Student: The target is bacterial RNA polymerase, with this sequence: MSNDFYTTSIVPHAGLIIKICRAYTDSQEDFEDFYQEACLQIWKSRDAFKEKSKWSTWIYRITLNVCLTLNKKNKRRGTNVEILHEESEKNTAFKDENLNLLYDAIKKLSETDRAVILLHLEENPHKEIATIIGTSPNNIAVRINRIKKQLKIILDGKIN

The starting minibinder is: MSERIRRLIAEIPGEIFGADDATIDAYIRRQAGDDADLETALRNYIREERKLFRLYRRIVLGLDDDQ

All structures and changes in binding here are predictions, not measurements. What does Glu48Asp + Tyr56Glu do to the binder?

Tutor: Glu48 forms a salt bridge with target Lys19. Tyr56 hydrogen-bonds to target Asn98 and lies against Leu102, Leu155 and Ile159. The predicted effect is strongly negative, so the starting design stays. No reliable bound arrangement emerges. A shorter acid at 48 or a charge among hydrophobic residues at 56 could each be responsible.

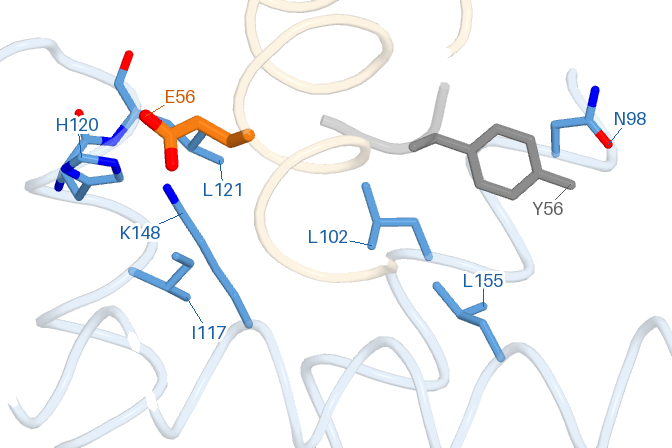
Tyr56Glu overlaid on the earlier pose near target Asn98, Leu102 and Leu155, with the old side chain gray, the new one orange and target residues blue. In every panel, a dashed line is a polar contact in that particular model; the text follows the consensus of the predictions, so the two can differ.

Student: What about Ile5Phe + Ile59Leu?

Tutor: Ile5 only grazes target Val11, while Ile59 meets target Leu151, Lys152 and Leu155. Computed binding goes up sharply, making this the best design so far. Phe5 reaches target Ala14 and Ile18, and Leu59 rests on target Lys148, Leu151 and Leu155. Binder Met1 also settles against target Ile18, Phe31 and Tyr35, while binder Ser2 leaves target Tyr6. Better hydrophobic packing probably helps, though neither change can be credited alone.

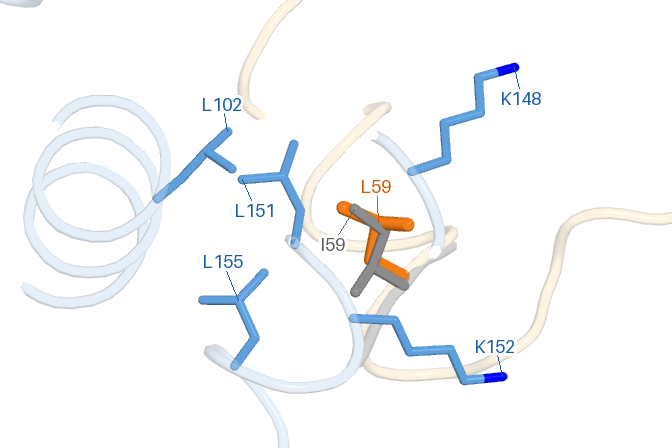
Ile59Leu beside target Lys148, Leu151, Lys152 and Leu155.

Student: With that pair kept, how does Tyr56Ala fare?

Tutor: The tyrosine spans target Asn98, Leu102 and Leu155. The calculation disfavors alanine, so Tyr56 stays. Ala56 touches only Leu102, suggesting that a methyl group is too small to cover this patch.

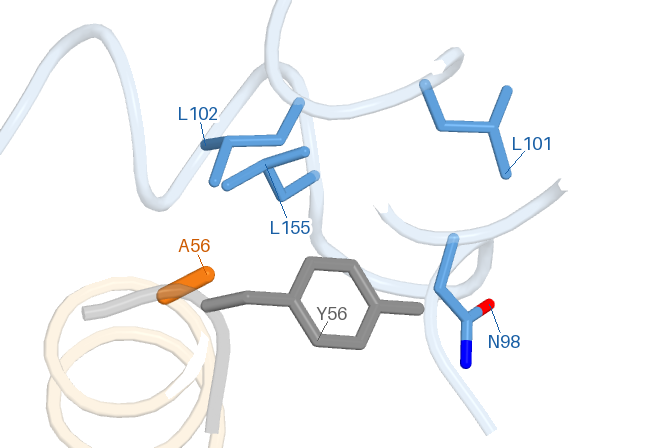
Tyr56Ala near target Asn98, Leu102 and Leu155.

Student: And Leu52Val?

Tutor: Leu52 sits among target Lys19, Leu102, Tyr103 and Leu121. Computed binding goes down, and leucine is retained. Valine picks up target Leu99 but loses Leu121, so the longer side chain probably fills the space between these helices better.

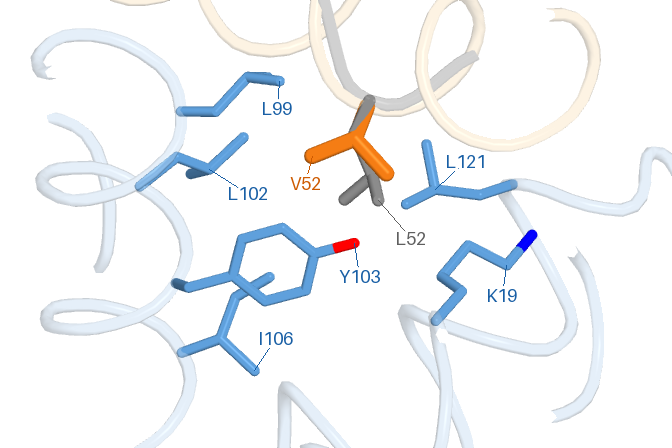
Leu52Val among target Lys19, Leu99, Leu102, Tyr103 and Leu121.

Student: What happens with Asn44Ser?

Tutor: Asn44, in the binder's fourth helix, hydrogen-bonds to the target backbone at Pro12, Ala14, Gly15 and Leu16. The predicted effect is positive, and serine joins the best design so far. It keeps these bonds except the one to Leu16. A small hydroxyl side chain may fit more comfortably where the target's loop runs into a helix.

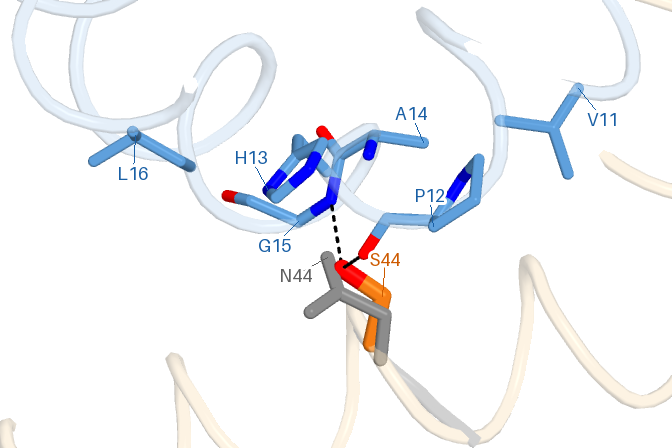
Asn44Ser beside target Pro12, Ala14, Gly15 and Leu16.

Student: What does Asp37Glu do?

Tutor: Asp37 rests against target Thr7. Computed binding is essentially unchanged, so aspartate stays. Glutamate hydrogen-bonds to Thr7 and reaches target Val11, but contacts at the interface's edge may be worth little.

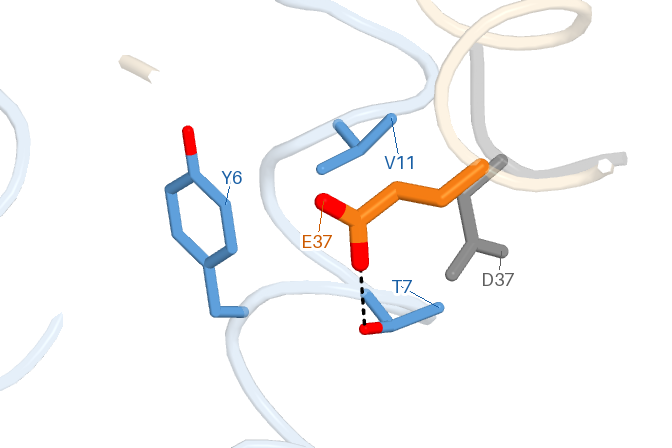
Asp37Glu near target Tyr6, Thr7 and Val11.

Student: How about Leu55Phe + Tyr56Leu?

Tutor: Leu55 touches target Leu102 and Leu121, next to Tyr56 and its hydrogen bond with target Asn98. The predicted effect is neutral, and neither change is kept. Phe55 adds target Ile117, Lys148 and Leu151. Leu56 loses the hydrogen bond but lies against target Asn98, Leu102 and Ile159. A gain may offset a loss, or both changes may simply be tolerated.

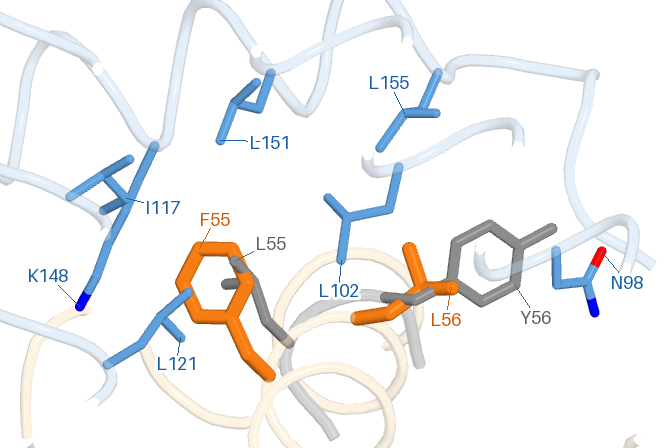
Leu55Phe + Tyr56Leu near target Asn98, Leu102, Ile117 and Leu121.

Student: And Leu59Phe?

Tutor: Leu59 lies along target Lys148, Leu151 and Leu155. The calculation has no real preference, so leucine remains. The ring meets target Ile117, His120 and Lys148, while binder Leu52 also changes partners. This looks like an exchange of comparable packing arrangements.

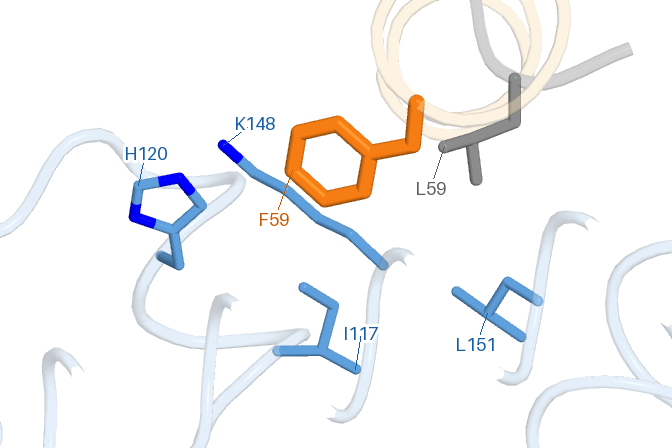
Leu59Phe near target Ile117, His120 and Lys148, with the old binder overlaid on the new pose.

Student: What comes of Glu49Asp?

Tutor: Glu49 makes a salt bridge with target Arg22 and a hydrogen bond with target Tyr103. The predicted effect is negative, so glutamate stays. Aspartate keeps both interactions and touches target Leu99, so the contacts do not explain the loss. Its shorter reach might make their geometry less favorable.

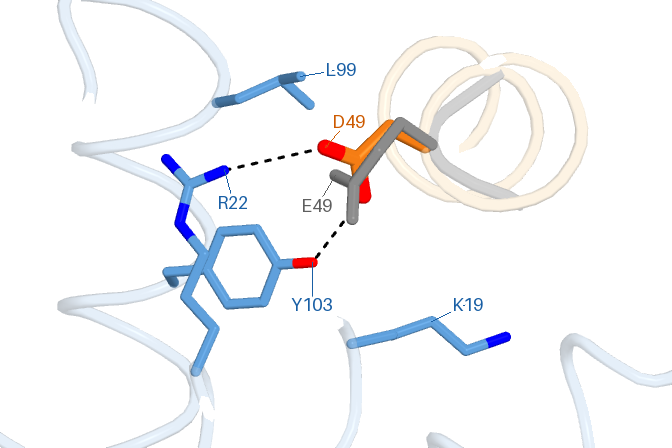
Glu49Asp beside target Arg22, Leu99 and Tyr103.

Student: How does Ser44Leu compare?

Tutor: Ser44 hydrogen-bonds to the backbone of target Pro12, Ala14 and Gly15. Computed binding goes down steeply, and serine is retained. The variant cannot be placed on the target with confidence. Leucine's side chain offers no hydrogen bonds and probably crowds this close approach to the backbone.

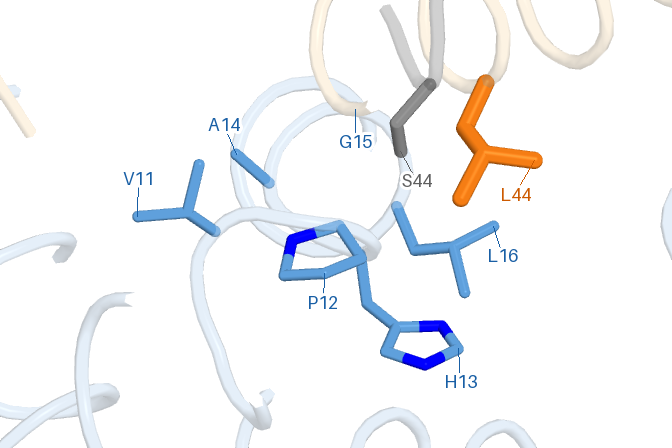
Ser44Leu near target Pro12, Ala14 and Gly15.

Student: What about Ile12Val?

Tutor: Ile12 sits in a binder loop without any lasting target contact. The change is favored by the calculation and enters the best design so far. Val12 merely brushes target Asp96, and binder Tyr45 loses its hydrogen bond to target Arg22. The contacts leave the gain unexplained, though the loop might settle differently.

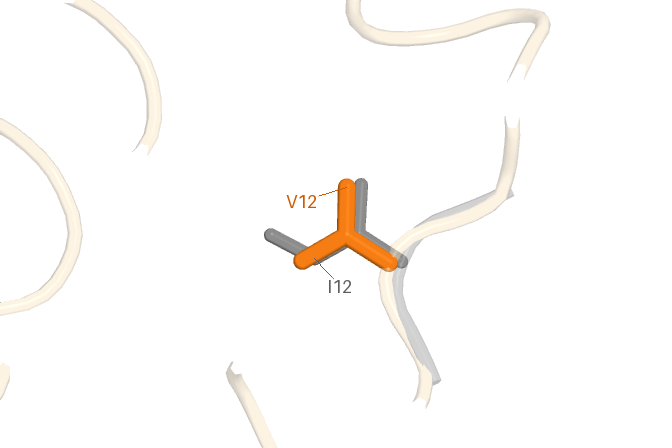
Ile12Val, with no target residue close enough to be drawn.

Student: And Arg47Glu?

Tutor: Arg47 hardly reaches target Pro12. Computed binding holds level, and arginine stays. Glu47 finds no consistent partner on the target, which is probably why reversing the charge matters so little.

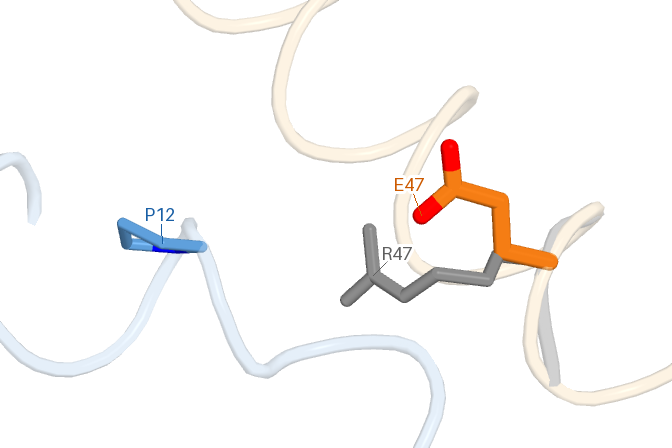
Arg47Glu near target Pro12.

Student: What does Tyr45Phe do?

Tutor: Tyr45 lies against target Ile18 and Phe94. The predicted effect is negligible, so tyrosine remains. Phenylalanine keeps both contacts, suggesting that the ring does the packing and the hydroxyl is dispensable in this design.

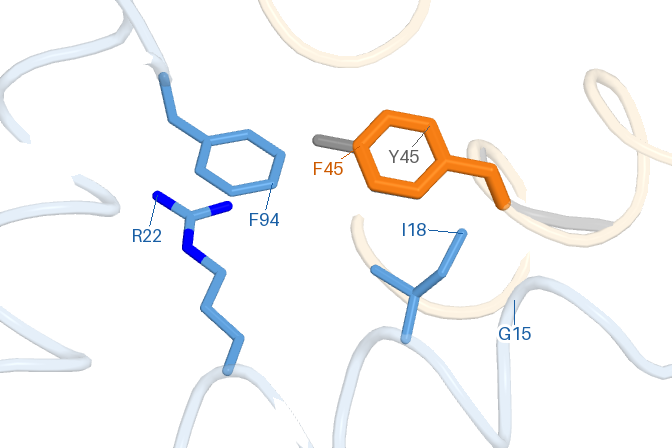
Tyr45Phe beside target Ile18, Arg22 and Phe94.

Student: How does Ala10Glu fare?

Tutor: Ala10, in the binder's first helix, touches target Ala93 and shares a backbone hydrogen bond with target Lys95. Computed binding scarcely moves, and alanine stays. Glutamate preserves both, touches target Phe94 and hydrogen-bonds to target Gln28. It also approaches target Glu32, whose like charge may cancel any benefit.

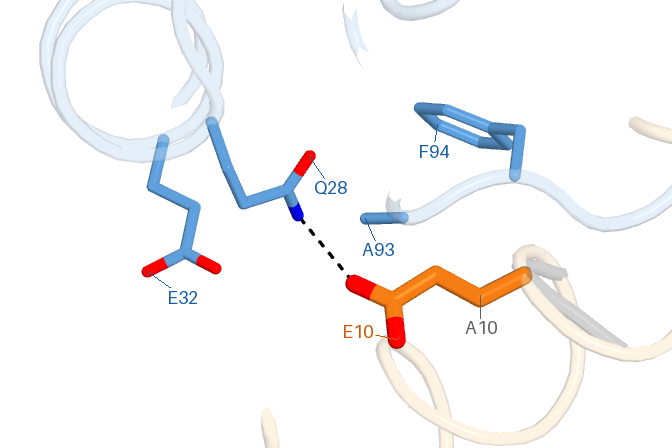
Ala10Glu near target Gln28, Glu32, Ala93 and Phe94.

Student: And Phe53Ser?

Tutor: Phe53 only skims target Leu99. The calculation is indifferent, so the change is not kept. Serine's contact is just as marginal, which suggests that this ring contributes little to the interface.

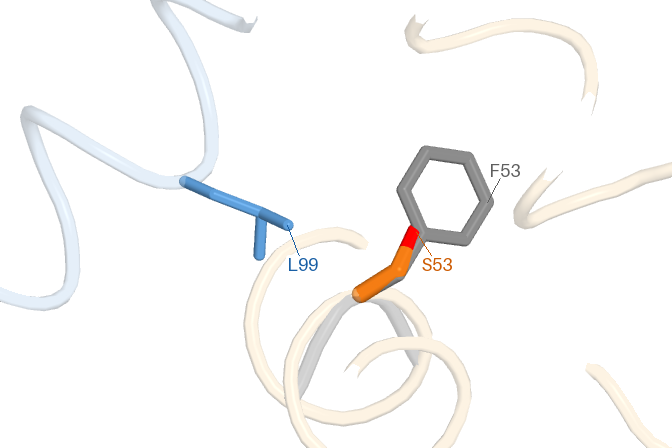
Phe53Ser near target Leu99.

Student: What happens with Phe5Met + Glu49Lys?

Tutor: Phe5 covers target Ala14 and Ile18, while Glu49 pairs with target Arg22 and Tyr103. This variant is heavily disfavored by the calculation and is set aside. Met5 has no stable target contact, and Lys49 touches target Leu99 but puts a positive charge beside Arg22. Binder Ile9 loses packing too, and binder Ala10 its backbone hydrogen bond. Repulsion and a loosened first helix could both contribute.

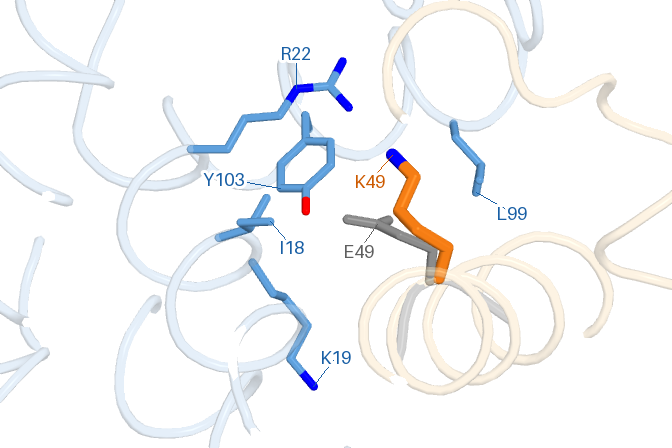
Glu49Lys near target Arg22, Leu99 and Tyr103.

Student: How about Asp37Glu + Glu49Gln?

Tutor: Asp37 now just grazes target Thr7 and Val11, and Glu49 still engages target Arg22 and Tyr103. The predicted effect is neutral, so neither change carries forward. Glu37 again bonds to Thr7, while Gln49 hydrogen-bonds to both Arg22 and Tyr103. Since Asp37Glu alone is neutral in an earlier design, length and hydrogen bonding may matter more at 49 than a negative charge.

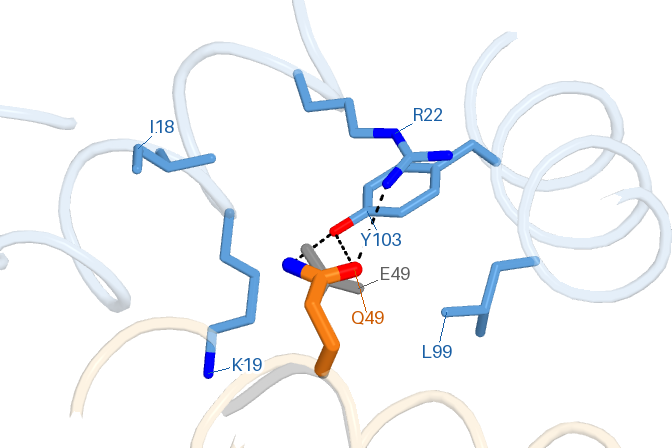
Glu49Gln beside target Arg22, Leu99 and Tyr103.

Student: And Gly14Lys + Glu49Tyr?

Tutor: Gly14, in the binder's second helix, has only a glancing contact with target Asp96, and Glu49 holds its salt bridge to target Arg22. Computed binding goes down, so both original residues stay. Lys14 rests against Asp96. Tyr49 bonds to target Tyr103 and touches target Ile18, Lys19 and Phe94, but no longer engages Arg22. That loss may matter, as may contacts lost by binder Ile9 and Ala10, but neither change is isolated.

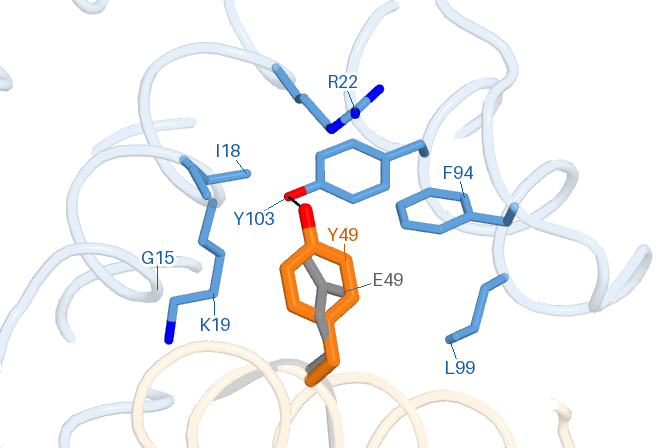
Glu49Tyr among target Ile18, Lys19, Arg22, Phe94 and Tyr103.

Student: What does Asp37Thr do?

Tutor: Asp37 is barely within reach of target Thr7 and Val11. Computed binding is about the same, and aspartate remains. Threonine settles against Val11, but this position again appears too peripheral to matter much.

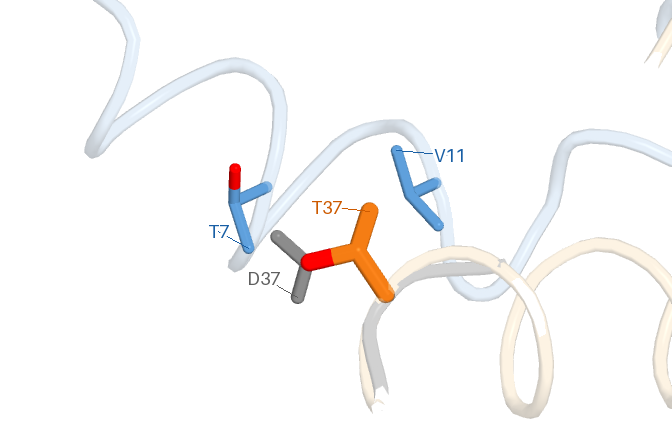
Asp37Thr near target Thr7 and Val11.

Student: Which design comes out best overall?

Tutor: The one carrying Ile5Phe + Ile12Val + Asn44Ser + Ile59Leu. Its computed binding is far above that of the start, and its interface is predicted with confidence. Its sequence is: MSERFRRLIAEVPGEIFGADDATIDAYIRRQAGDDADLETALRSYIREERKLFRLYRRLVLGLDDDQ

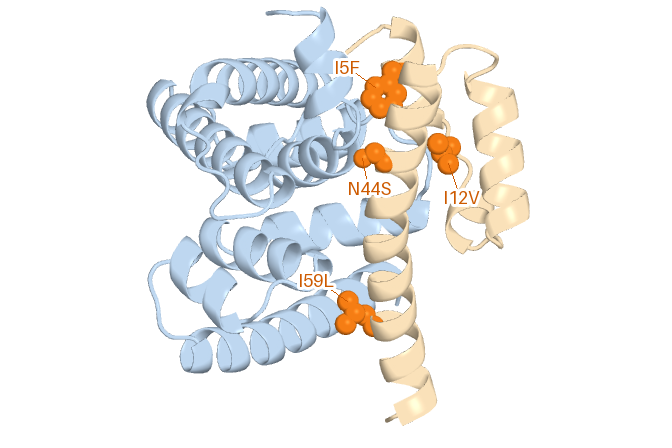
The whole final complex, with the target pale blue, the binder pale orange and side chains that differ from the start as orange spheres.

Student: What does this target want from a binder?

Tutor: The predictions favor a substantial hydrophobic face on the binder's fourth helix, against target Leu102, Leu121 and Leu155. That means leucine rather than valine at 52, a large side chain such as tyrosine at 56, and nonpolar residues at 55 and 59. They also favor a small hydrogen-bonding residue at 44, against the target backbone, and glutamate or glutamine at 49, reaching target Arg22 and Tyr103.

Elsewhere on the binder, Phe5 against target Ala14 and Ile18 is favored together with Leu59, and Val12 is favored for reasons the contacts do not reveal. Positions 10, 37, 47 and 53 tolerate the changes tried, and either tyrosine or phenylalanine serves at 45.

The predictions argue against hydrophobic bulk at 44, shorter side chains at 49 and 52, and alanine at 56. On the less direct evidence of paired changes, they also discourage lysine or tyrosine at 49 and an acid in the hydrophobic patch at 56.